# Changing a nanobody against an archaeal ArsR family regulator

The surface covered by this nanobody lay across helices, a strand and adjoining loops of an archaeal ArsR family transcriptional regulator. It mixed acidic and basic side chains with small nonpolar patches.

Target sequence: MKRGFMLGKTETGVLRLVAKGSSEEDVIRCMLGEGLASSRHIVKEAINRLIEKKFIKRIDDELELTEVGEKTVDVLKG

Starting nanobody: QVQLQESGGGLVQPGGSLRLSCAASGLTFNNGLMSWYRQAPGKERELVATTYRYDRVIQYADSVKGRFTISRDNAKNTVSLQMNSLKPEDTAVYYCNLERLRGFGTVDYWGQGTQVTVSS

Structure prediction before any mutation:
């Protein structure tokens, strides 16, 4: 059974980094530094889409995986 | 300076139990993924279990589901692996791993490992 893809490559990259760190700025820097996005604006838009889709949530200036986000990272890590 | 130290390994008979611990120094676990990996002789290192912040478990390897439990104690800065119903195929060196963001990339920290031997 193939699941439909709800996340693009940029969103997938952001999700994996949020699992490893909570700072939005660190996530942006790592996305750019690893060549996973071409600009800060692209990363910020991906973060906002993940929040809207409820894969992550923002608490103050930190990002956190939701339960759905955790299960998605599980698949990507495996 | 982040350092990880595993403990709790040993020799046990099939069906027995062991509890592994991993203590971290140099930072707290709050901002990273903590995992247990294992490596049997002649085999590649494989993931056993991963936990996210607090007590949120992300994943268990299929071969250990229902038998192993990962837990995280941020106050003690430790992660533990309770291993029940042990089988000979669980024999391996078990490693604690922390993955986190640093600068412009990700970093991995590894402990020295602890031997678990399941034998009659």
């Amino acid at each position: 059974m193939k699941r439909g893809f709800m996340l693009g490559k940029t969103e997938t990259g952001v999700l994996r980094l949020v699992a490893k760190g909570s700072s939005e700025e660190d996530v942006i820097r790592c996305m750019l530094g690893e060549g996973l996005a071409s600009s800060r604006h692209i990363v910020k838009e991906a973060i906002n889409r993940l929040i809207e889709k409820k894969f992550i949530k923002r608490i103050d200036d930190e990002l956190e995986l939701t339960e759905v986000g955790e299960k998605t990272v599980d698949v990507l890590k495996g | 300076q982040v350092q990880l130290q595993e403990s709790g390994g040993g020799l046990v008979q099939p069906g027995g139990s062991l509890r592994l611990s991993c203590a971290a120094s140099g930072l707290t676990f709050n901002n990273g993924l903590m995992s247990w990996y294992r490596q049997a002789p002649g085999k590649e290192r494989e993931l056993v279990a991963t936990t996210y912040r607090y007590d949120r478990v992300i994943q268990y390897a299929d071969s250990v589901k229902g038998r192993f439990t990962i837990s995280r104690d941020n106050a003690k800065n430790t992660v533990s692996l309770q291993m029940n119903s042990l089988k000979p195929e669980d024999t391996a060196v078990y490693y604690c791993n922390l993955e986190r963001l640093r600068g412009f990339g990700t970093v991995d920290y590894w402990g020295q490992g602890t031997q678990v031997t399941v034998s009659s």

All structures and binding outcomes were computed, with no affinity measurements behind them. Residues are numbered sequentially along each chain, not by an antibody scheme. Each mutant was made from the running best, initially the starting nanobody, and compared with it.

## Gly103Tyr and Phe104Gln

In the nanobody's CDR3 loop, Gly103 grazed the target's Arg29 and Cys30, while Phe104 rested against Arg29. The bottom line on Gly103Tyr with Phe104Gln was far poorer predicted binding. No reliable complex emerged. Lost glycine flexibility or the missing ring at 104 could have been responsible.

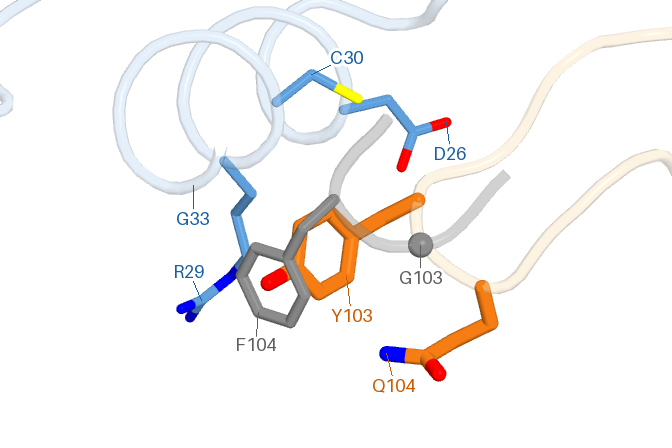
Gly103Tyr and Phe104Gln near the target's Asp26, Arg29 and Cys30, with old side chains gray, new ones orange and target residues blue. The close-ups each come from a single predicted structure, whose polar contacts are dashed; some don't hold up in repeat predictions, and the text doesn't count them.

## Arg100Lys and Thr106Glu

Also in CDR3, Arg100 skimmed the target's Lys20, while Thr106 lay against it and made a backbone hydrogen bond to the target's Glu34. With Arg100Lys and Thr106Glu, modelled binding showed a gain, and both were carried forward.

Lys100 remained peripheral. Glu106 formed salt bridges with the target's Arg16 and Lys20 and touched Leu17. These charge pairs probably outweighed repulsion from nearby Glu34, although neither change was tested alone.

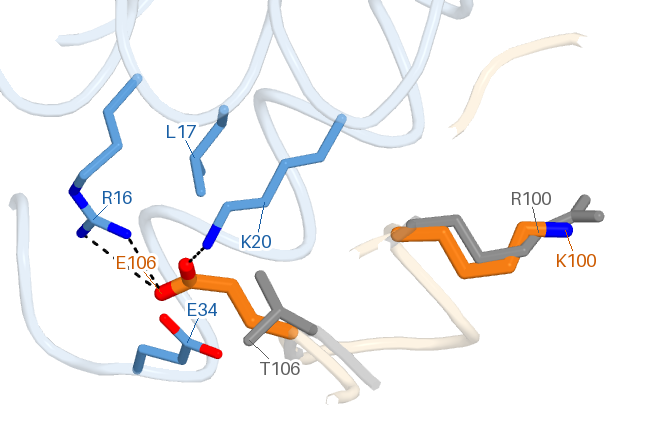
Thr106Glu and Arg100Lys with the target's Arg16, Leu17, Lys20 and Glu34.

## Arg56Ile and Glu106His

Arg56, in CDR2, formed salt bridges with the target's Glu64 and Glu70 and a hydrogen bond to its Leu65 backbone. Glu106 paired with the target's Arg16 and Lys20. In terms of predicted binding, Arg56Ile with Glu106His was a long step backward. The mutant could not be placed with confidence, plausibly because two separate sites had lost complementary charges.

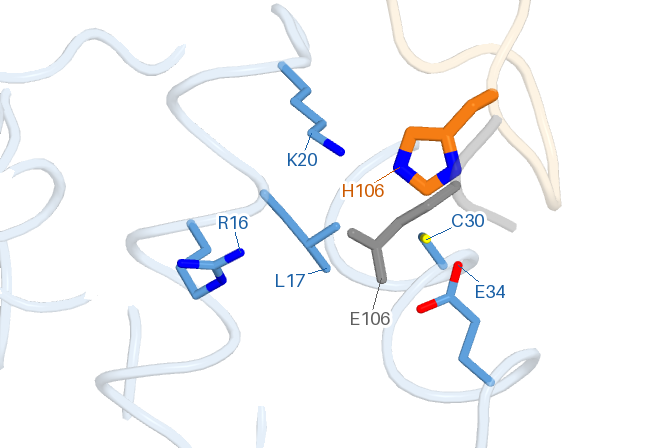
Glu106His beside the target's Arg16, Lys20 and Glu34.

## Gly32Ile and Ser35Asp

In CDR1, Gly32 brushed the target's Ala19 and Lys20, and Ser35 its Lys77. As a result of Gly32Ile and Ser35Asp, much predicted affinity was lost, and the binding geometry became uncertain. Isoleucine may have crowded the interface, or aspartate may have been too enclosed to stay hydrated.

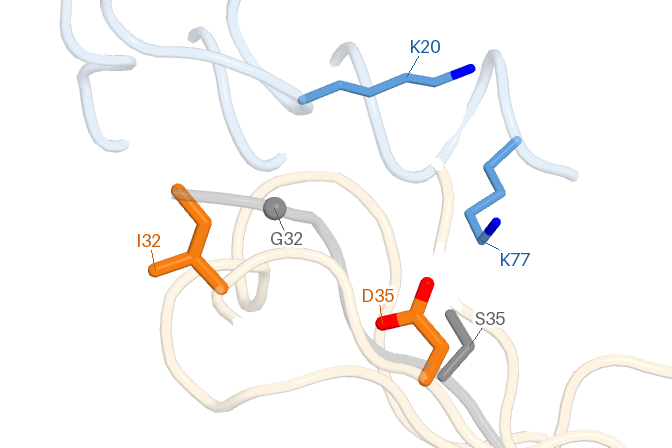
Gly32Ile and Ser35Asp, overlaid on the earlier design's pose, with the target's Lys20 and Lys77.

## Phe104Tyr

Phe104Tyr added a hydroxyl to the CDR3 ring that rested against the target's Arg29. The bottom line was essentially unaffected binding in the model, so phenylalanine stayed. Tyrosine made the same contact, suggesting that the hydroxyl contributed little.

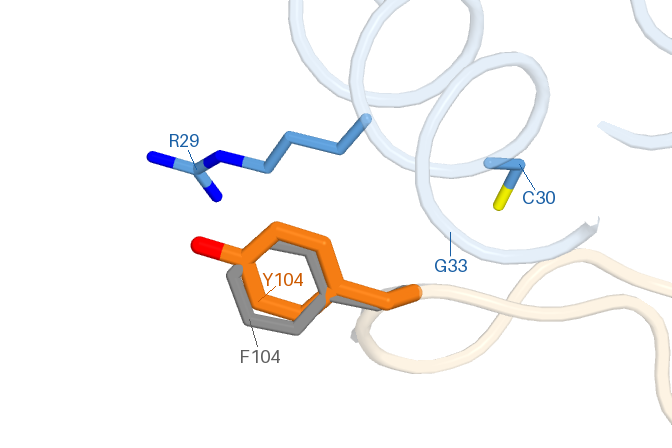
Phe104Tyr near the target's Arg29, Cys30 and Gly33.

## Leu101Arg

Leu101, in CDR3, nestled among the target's Leu17, Lys20, Gly21, Asp26, Val27 and Cys30, and its backbone hydrogen-bonded to that of Lys20. Predicted binding of Leu101Arg fell far below the running best. No dependable arrangement was found. A long, charged side chain was probably ill suited to this partly nonpolar hollow.

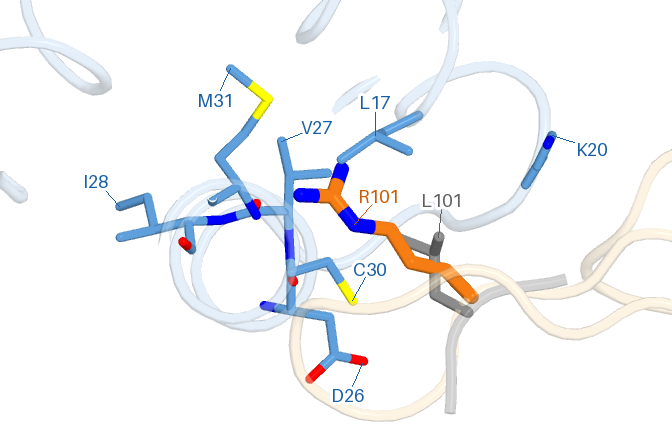
Leu101Arg, overlaid on the earlier design's pose, among the target's Leu17, Lys20, Asp26, Val27 and Cys30.

## Gly105Lys

Gly105, in CDR3, made only glancing contact with the target's Cys30 and Glu34. In terms of computed binding, Gly105Lys was an improvement, and it joined the running best.

Lys105 had no lasting partner. Elsewhere, the nanobody's Arg53 left the target's Ser22 and formed a salt bridge with Glu64. Its Phe104 reached the target's Asp26, while its Leu101 drew away from Leu17 and Cys30. The benefit may have been indirect, through loop shape.

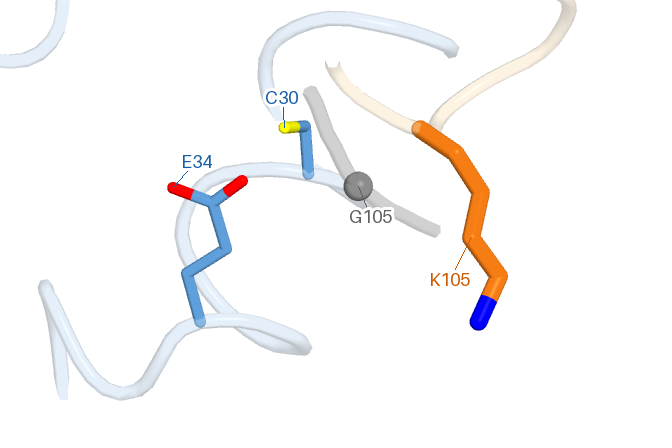
Gly105Lys near the target's Cys30 and Glu34.

## Phe104Tyr alongside Lys105

Phe104 now lay against the target's Asp26, Arg29 and Cys30. As a result of Phe104Tyr, predicted affinity was neither gained nor lost, and the change was not adopted. Tyrosine kept the same partners, so either ring appeared to serve.

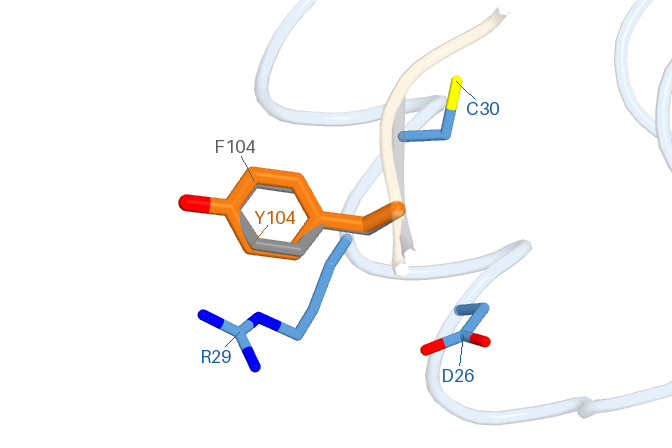
Phe104Tyr with the target's Asp26, Arg29 and Cys30.

## Leu101Ile

Leu101 now touched the target's Lys20, Gly21 and Asp26, retaining its backbone bond to Lys20. The bottom line on Leu101Ile was poorer predicted binding.

Isoleucine kept that bond but exchanged the target's Gly21 and Asp26 for Leu17, Val27 and Cys30. The nanobody's Phe104 lost the target's Cys30, and its Arg53 lost the Glu64 salt bridge. Branching nearer the backbone apparently altered the fit, despite some new hydrogen bonds elsewhere.

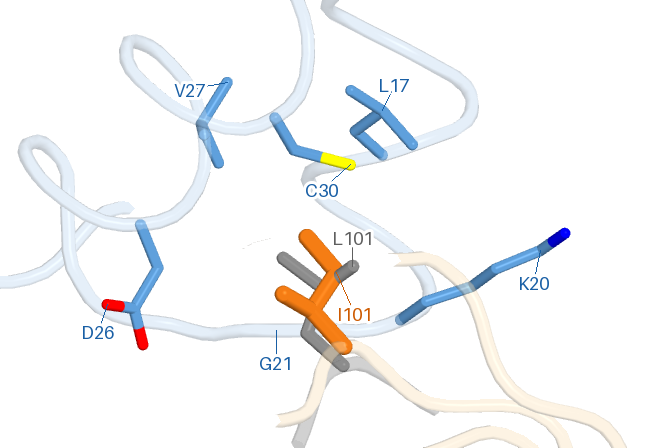
Leu101Ile among the target's Leu17, Lys20, Gly21, Asp26, Val27 and Cys30.

## Gly32Ala and Ser35Asp

Gly32 still skirted the target's Ala19 and Lys20, and Ser35 now hydrogen-bonded to its Lys77. For Gly32Ala with Ser35Asp, modelled binding showed a large loss. Again no credible complex formed. Both mutants at these positions removed glycine and introduced aspartate, so the cause remained unresolved.

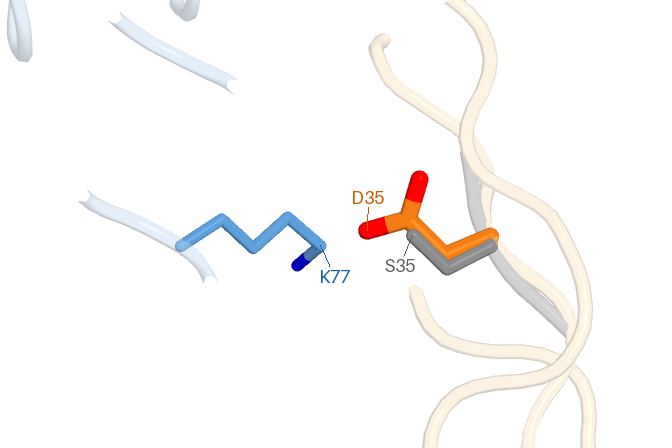
Ser35Asp, overlaid on the earlier design's pose, beside the target's Lys77.

## Asn31Arg

Asn31, in CDR1, lightly touched the target's Lys20 and Ser22. In terms of expected binding, Asn31Arg was a step backward. Arginine hydrogen-bonded to the target's Ser22 and formed a salt bridge with Glu62, but the nanobody's Arg56 lost its bridge to the target's Glu64. An added charge pair thus did not guarantee a gain.

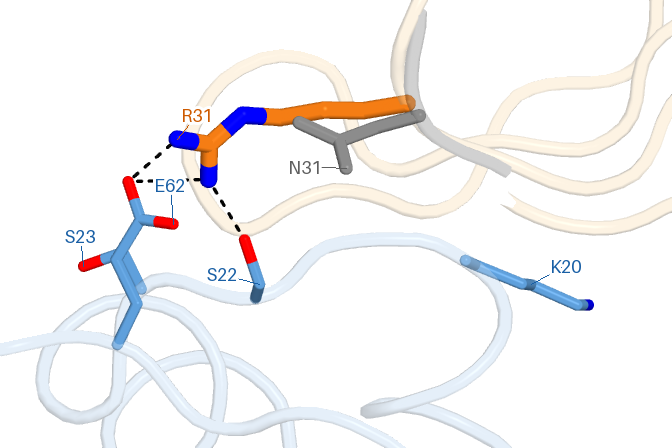
Asn31Arg with the target's Lys20, Ser22 and Glu62.

## Asp55Ser

Asp55, in CDR2, had no persistent contact with the target. Asp55Ser left predicted affinity about where it was and was not kept. Serine also lacked a partner. The nanobody's Arg53 traded the target's Glu64 for Ser22 and the Val18 backbone, and its Asn31 gained a backbone bond to the target's Gly21. These arrangements seemed roughly equivalent.

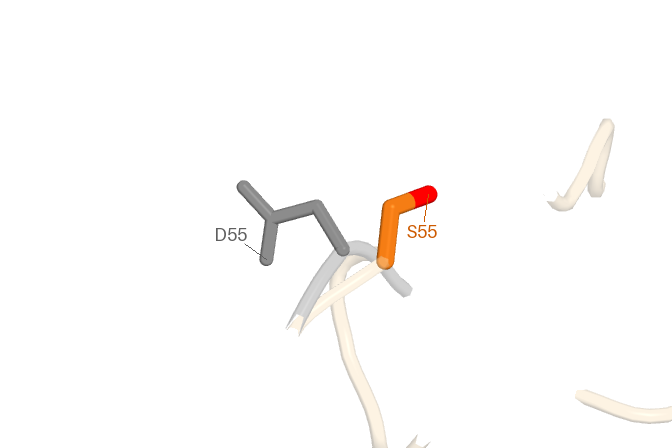
Asp55Ser, with no target residue close enough to be drawn.

## Leu33Ile

Leu33, in CDR1, sat against the target's Ala19. The bottom line on Leu33Ile was improved predicted binding, and this mutant became the running best. Isoleucine touched the same alanine, so the contacts did not explain the gain. Its shape may have suited the nanobody's local backbone better.

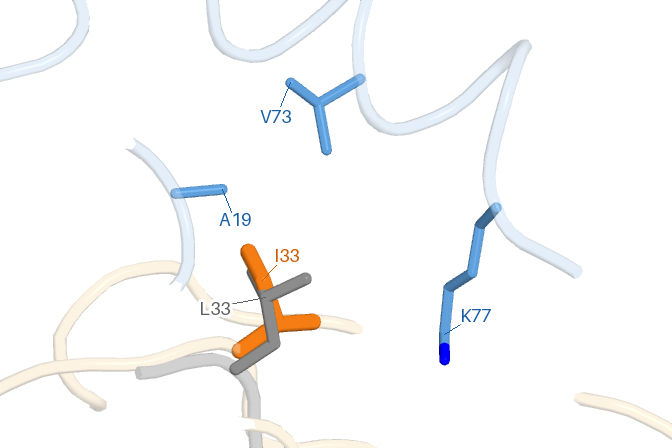
Leu33Ile with the target's Ala19, Val73 and Lys77.

## Asn31Arg alongside Ile33

Asn31 remained at the fringe of the target's Lys20 and Ser22. Modelled binding of Asn31Arg showed a large loss relative to the running best. Arginine again paired with the target's Glu62. The nanobody's Thr50 lost contact with the target's Lys77, while its Arg56 settled against the target's Glu70. These small shifts did not readily explain the size of the loss.

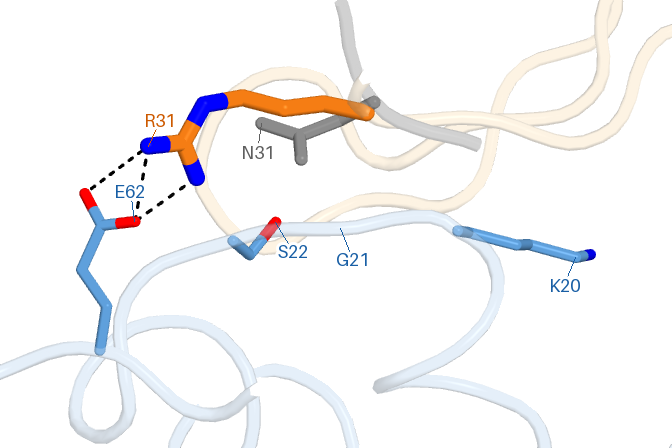
Asn31Arg near the target's Lys20, Gly21, Ser22 and Glu62.

## Tyr52Met

Tyr52, in CDR2, lay against the target's Ala19, Leu65 and Glu70 and hydrogen-bonded to the Leu65 backbone. In terms of predicted binding, Tyr52Met was a step backward. Methionine touched the target's Glu70, Val73 and Asp74 instead. It offered neither a broad ring nor a hydroxyl, which probably explained the loss.

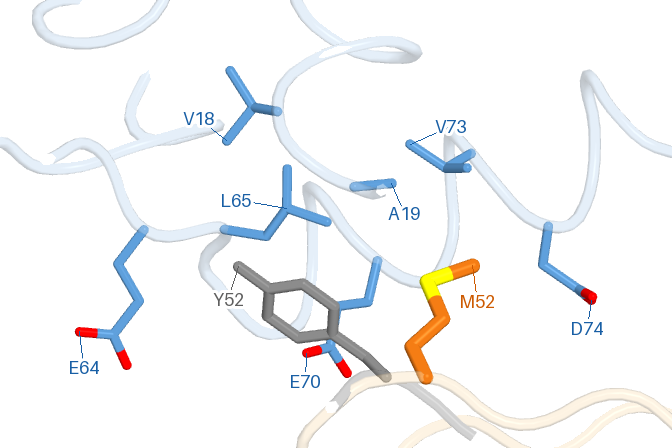
Tyr52Met among the target's Ala19, Leu65, Glu70, Val73 and Asp74.

## Leu101Ile alongside Ile33

Leu101 still met the target's Lys20, Gly21 and Asp26. As a result of Leu101Ile, computed affinity dropped sharply. Isoleucine kept the Lys20 backbone bond but again left Gly21 and Asp26 for Leu17 and Cys30, while the nanobody's Phe104 lost Cys30. The recurrence suggested that shape mattered here as well as hydrophobicity.

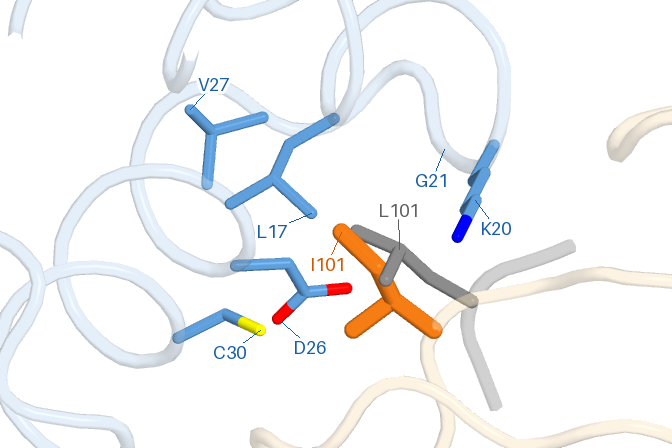
Leu101Ile with the target's Leu17, Lys20, Gly21, Asp26 and Cys30.

## Arg56Val

Arg56 linked the target's Glu64, Glu70 and Leu65 backbone. The bottom line on Arg56Val was poorer predicted binding. Valine merely leaned against the target's Glu67. This single change supported the inference that the acidic patch favored a long, positive hydrogen-bond donor.

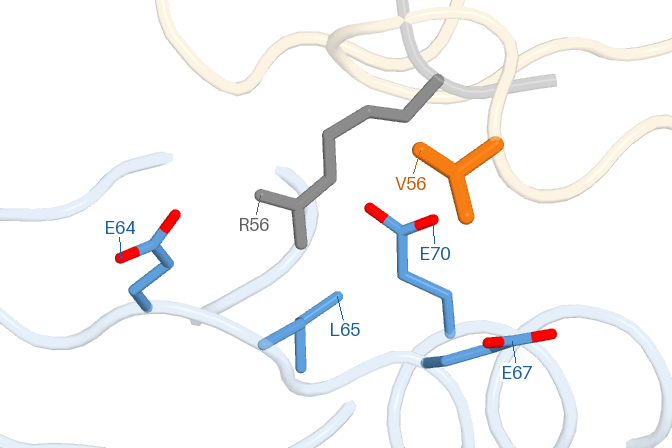
Arg56Val with the target's Glu64, Leu65, Glu67 and Glu70.

## Asn31Arg and Leu101Ile

Asn31 bordered the target's Lys20 and Ser22, while Leu101 contacted its Lys20, Gly21 and Asp26. With Asn31Arg and Leu101Ile together, modelled binding fell far below the running best.

Arg31 paired with the target's Glu62. Ile101 touched the target's Leu17, Ser22 and Cys30 but lost the Lys20 backbone bond, and the nanobody's Phe104 again lost Cys30. Each change had been unfavorable alone, and neither rescued the other.

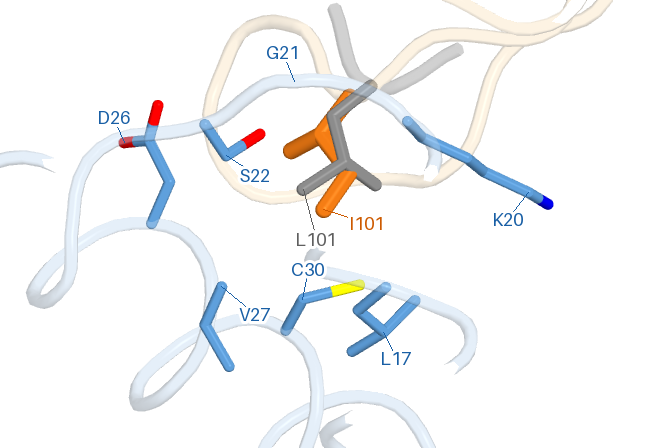
Leu101Ile near the target's Leu17, Lys20, Ser22 and Cys30.

## Asn31Arg and Phe104Tyr

Asn31 grazed the target's Lys20 and Ser22, and Phe104 covered its Asp26, Arg29 and Cys30. In terms of predicted binding, Asn31Arg with Phe104Tyr was a step backward.

Tyr104 preserved the ring's contacts. Arg31 rested against the target's Gly21 and Ser22 without a salt bridge, and the nanobody's Arg53 lost its close fit against the target's Glu64. The earlier single changes pointed to arginine as the likelier cause.

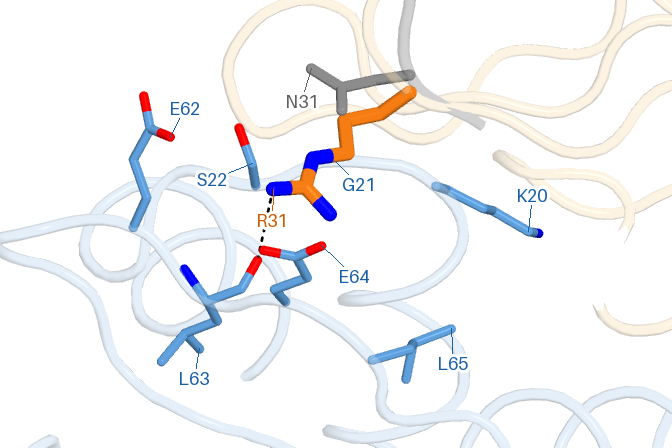
Asn31Arg with the target's Gly21, Ser22, Glu62 and Glu64.

## The final design

The best design overall carried Leu33Ile, Arg100Lys, Gly105Lys and Thr106Glu. It was predicted to bind far better than the starting nanobody, with a confidently modelled interface.

Final nanobody: QVQLQESGGGLVQPGGSLRLSCAASGLTFNNGIMSWYRQAPGKERELVATTYRYDRVIQYADSVKGRFTISRDNAKNTVSLQMNSLKPEDTAVYYCNLEKLRGFKEVDYWGQGTQVTVSS

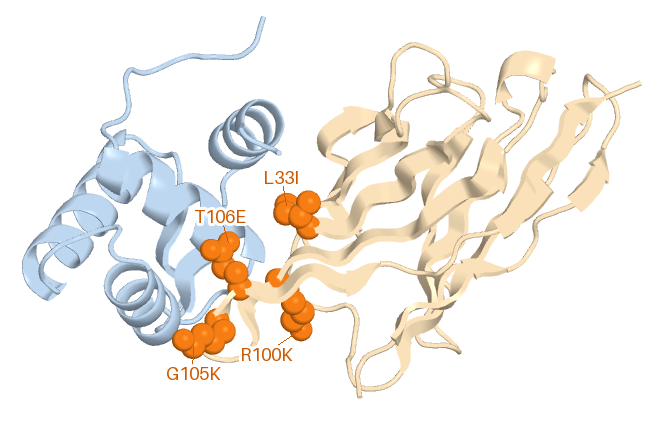
The final complex, with the target pale blue, the nanobody pale orange and side chains that differ from the start as orange spheres.

## What this target wants from a binder

The predictions favored matching charges to separate patches. The binder's Arg56 and Arg53 met the target's acidic Glu64, with Arg56 also reaching Glu70. The binder's Glu106 paired with the target's Arg16 and Lys20, and its unchanged Glu99 with Lys20 and Lys77.

Elsewhere, they favored particular shapes: leucine at binder position 101 beside the target's Lys20, tyrosine at 52 to reach the target's Leu65 backbone, and isoleucine at 33 against the target's Ala19. Either phenylalanine or tyrosine served at 104. Lysine was preferred to glycine at 105, apparently indirectly, while 55 tolerated serine.

The predictions argued against arginine at binder position 31, arginine or isoleucine at 101, methionine at 52 and a small nonpolar residue at 56. They also disfavored replacing Gly32 while introducing Asp35, and combining Tyr103 with Gln104, although those changes were never separated.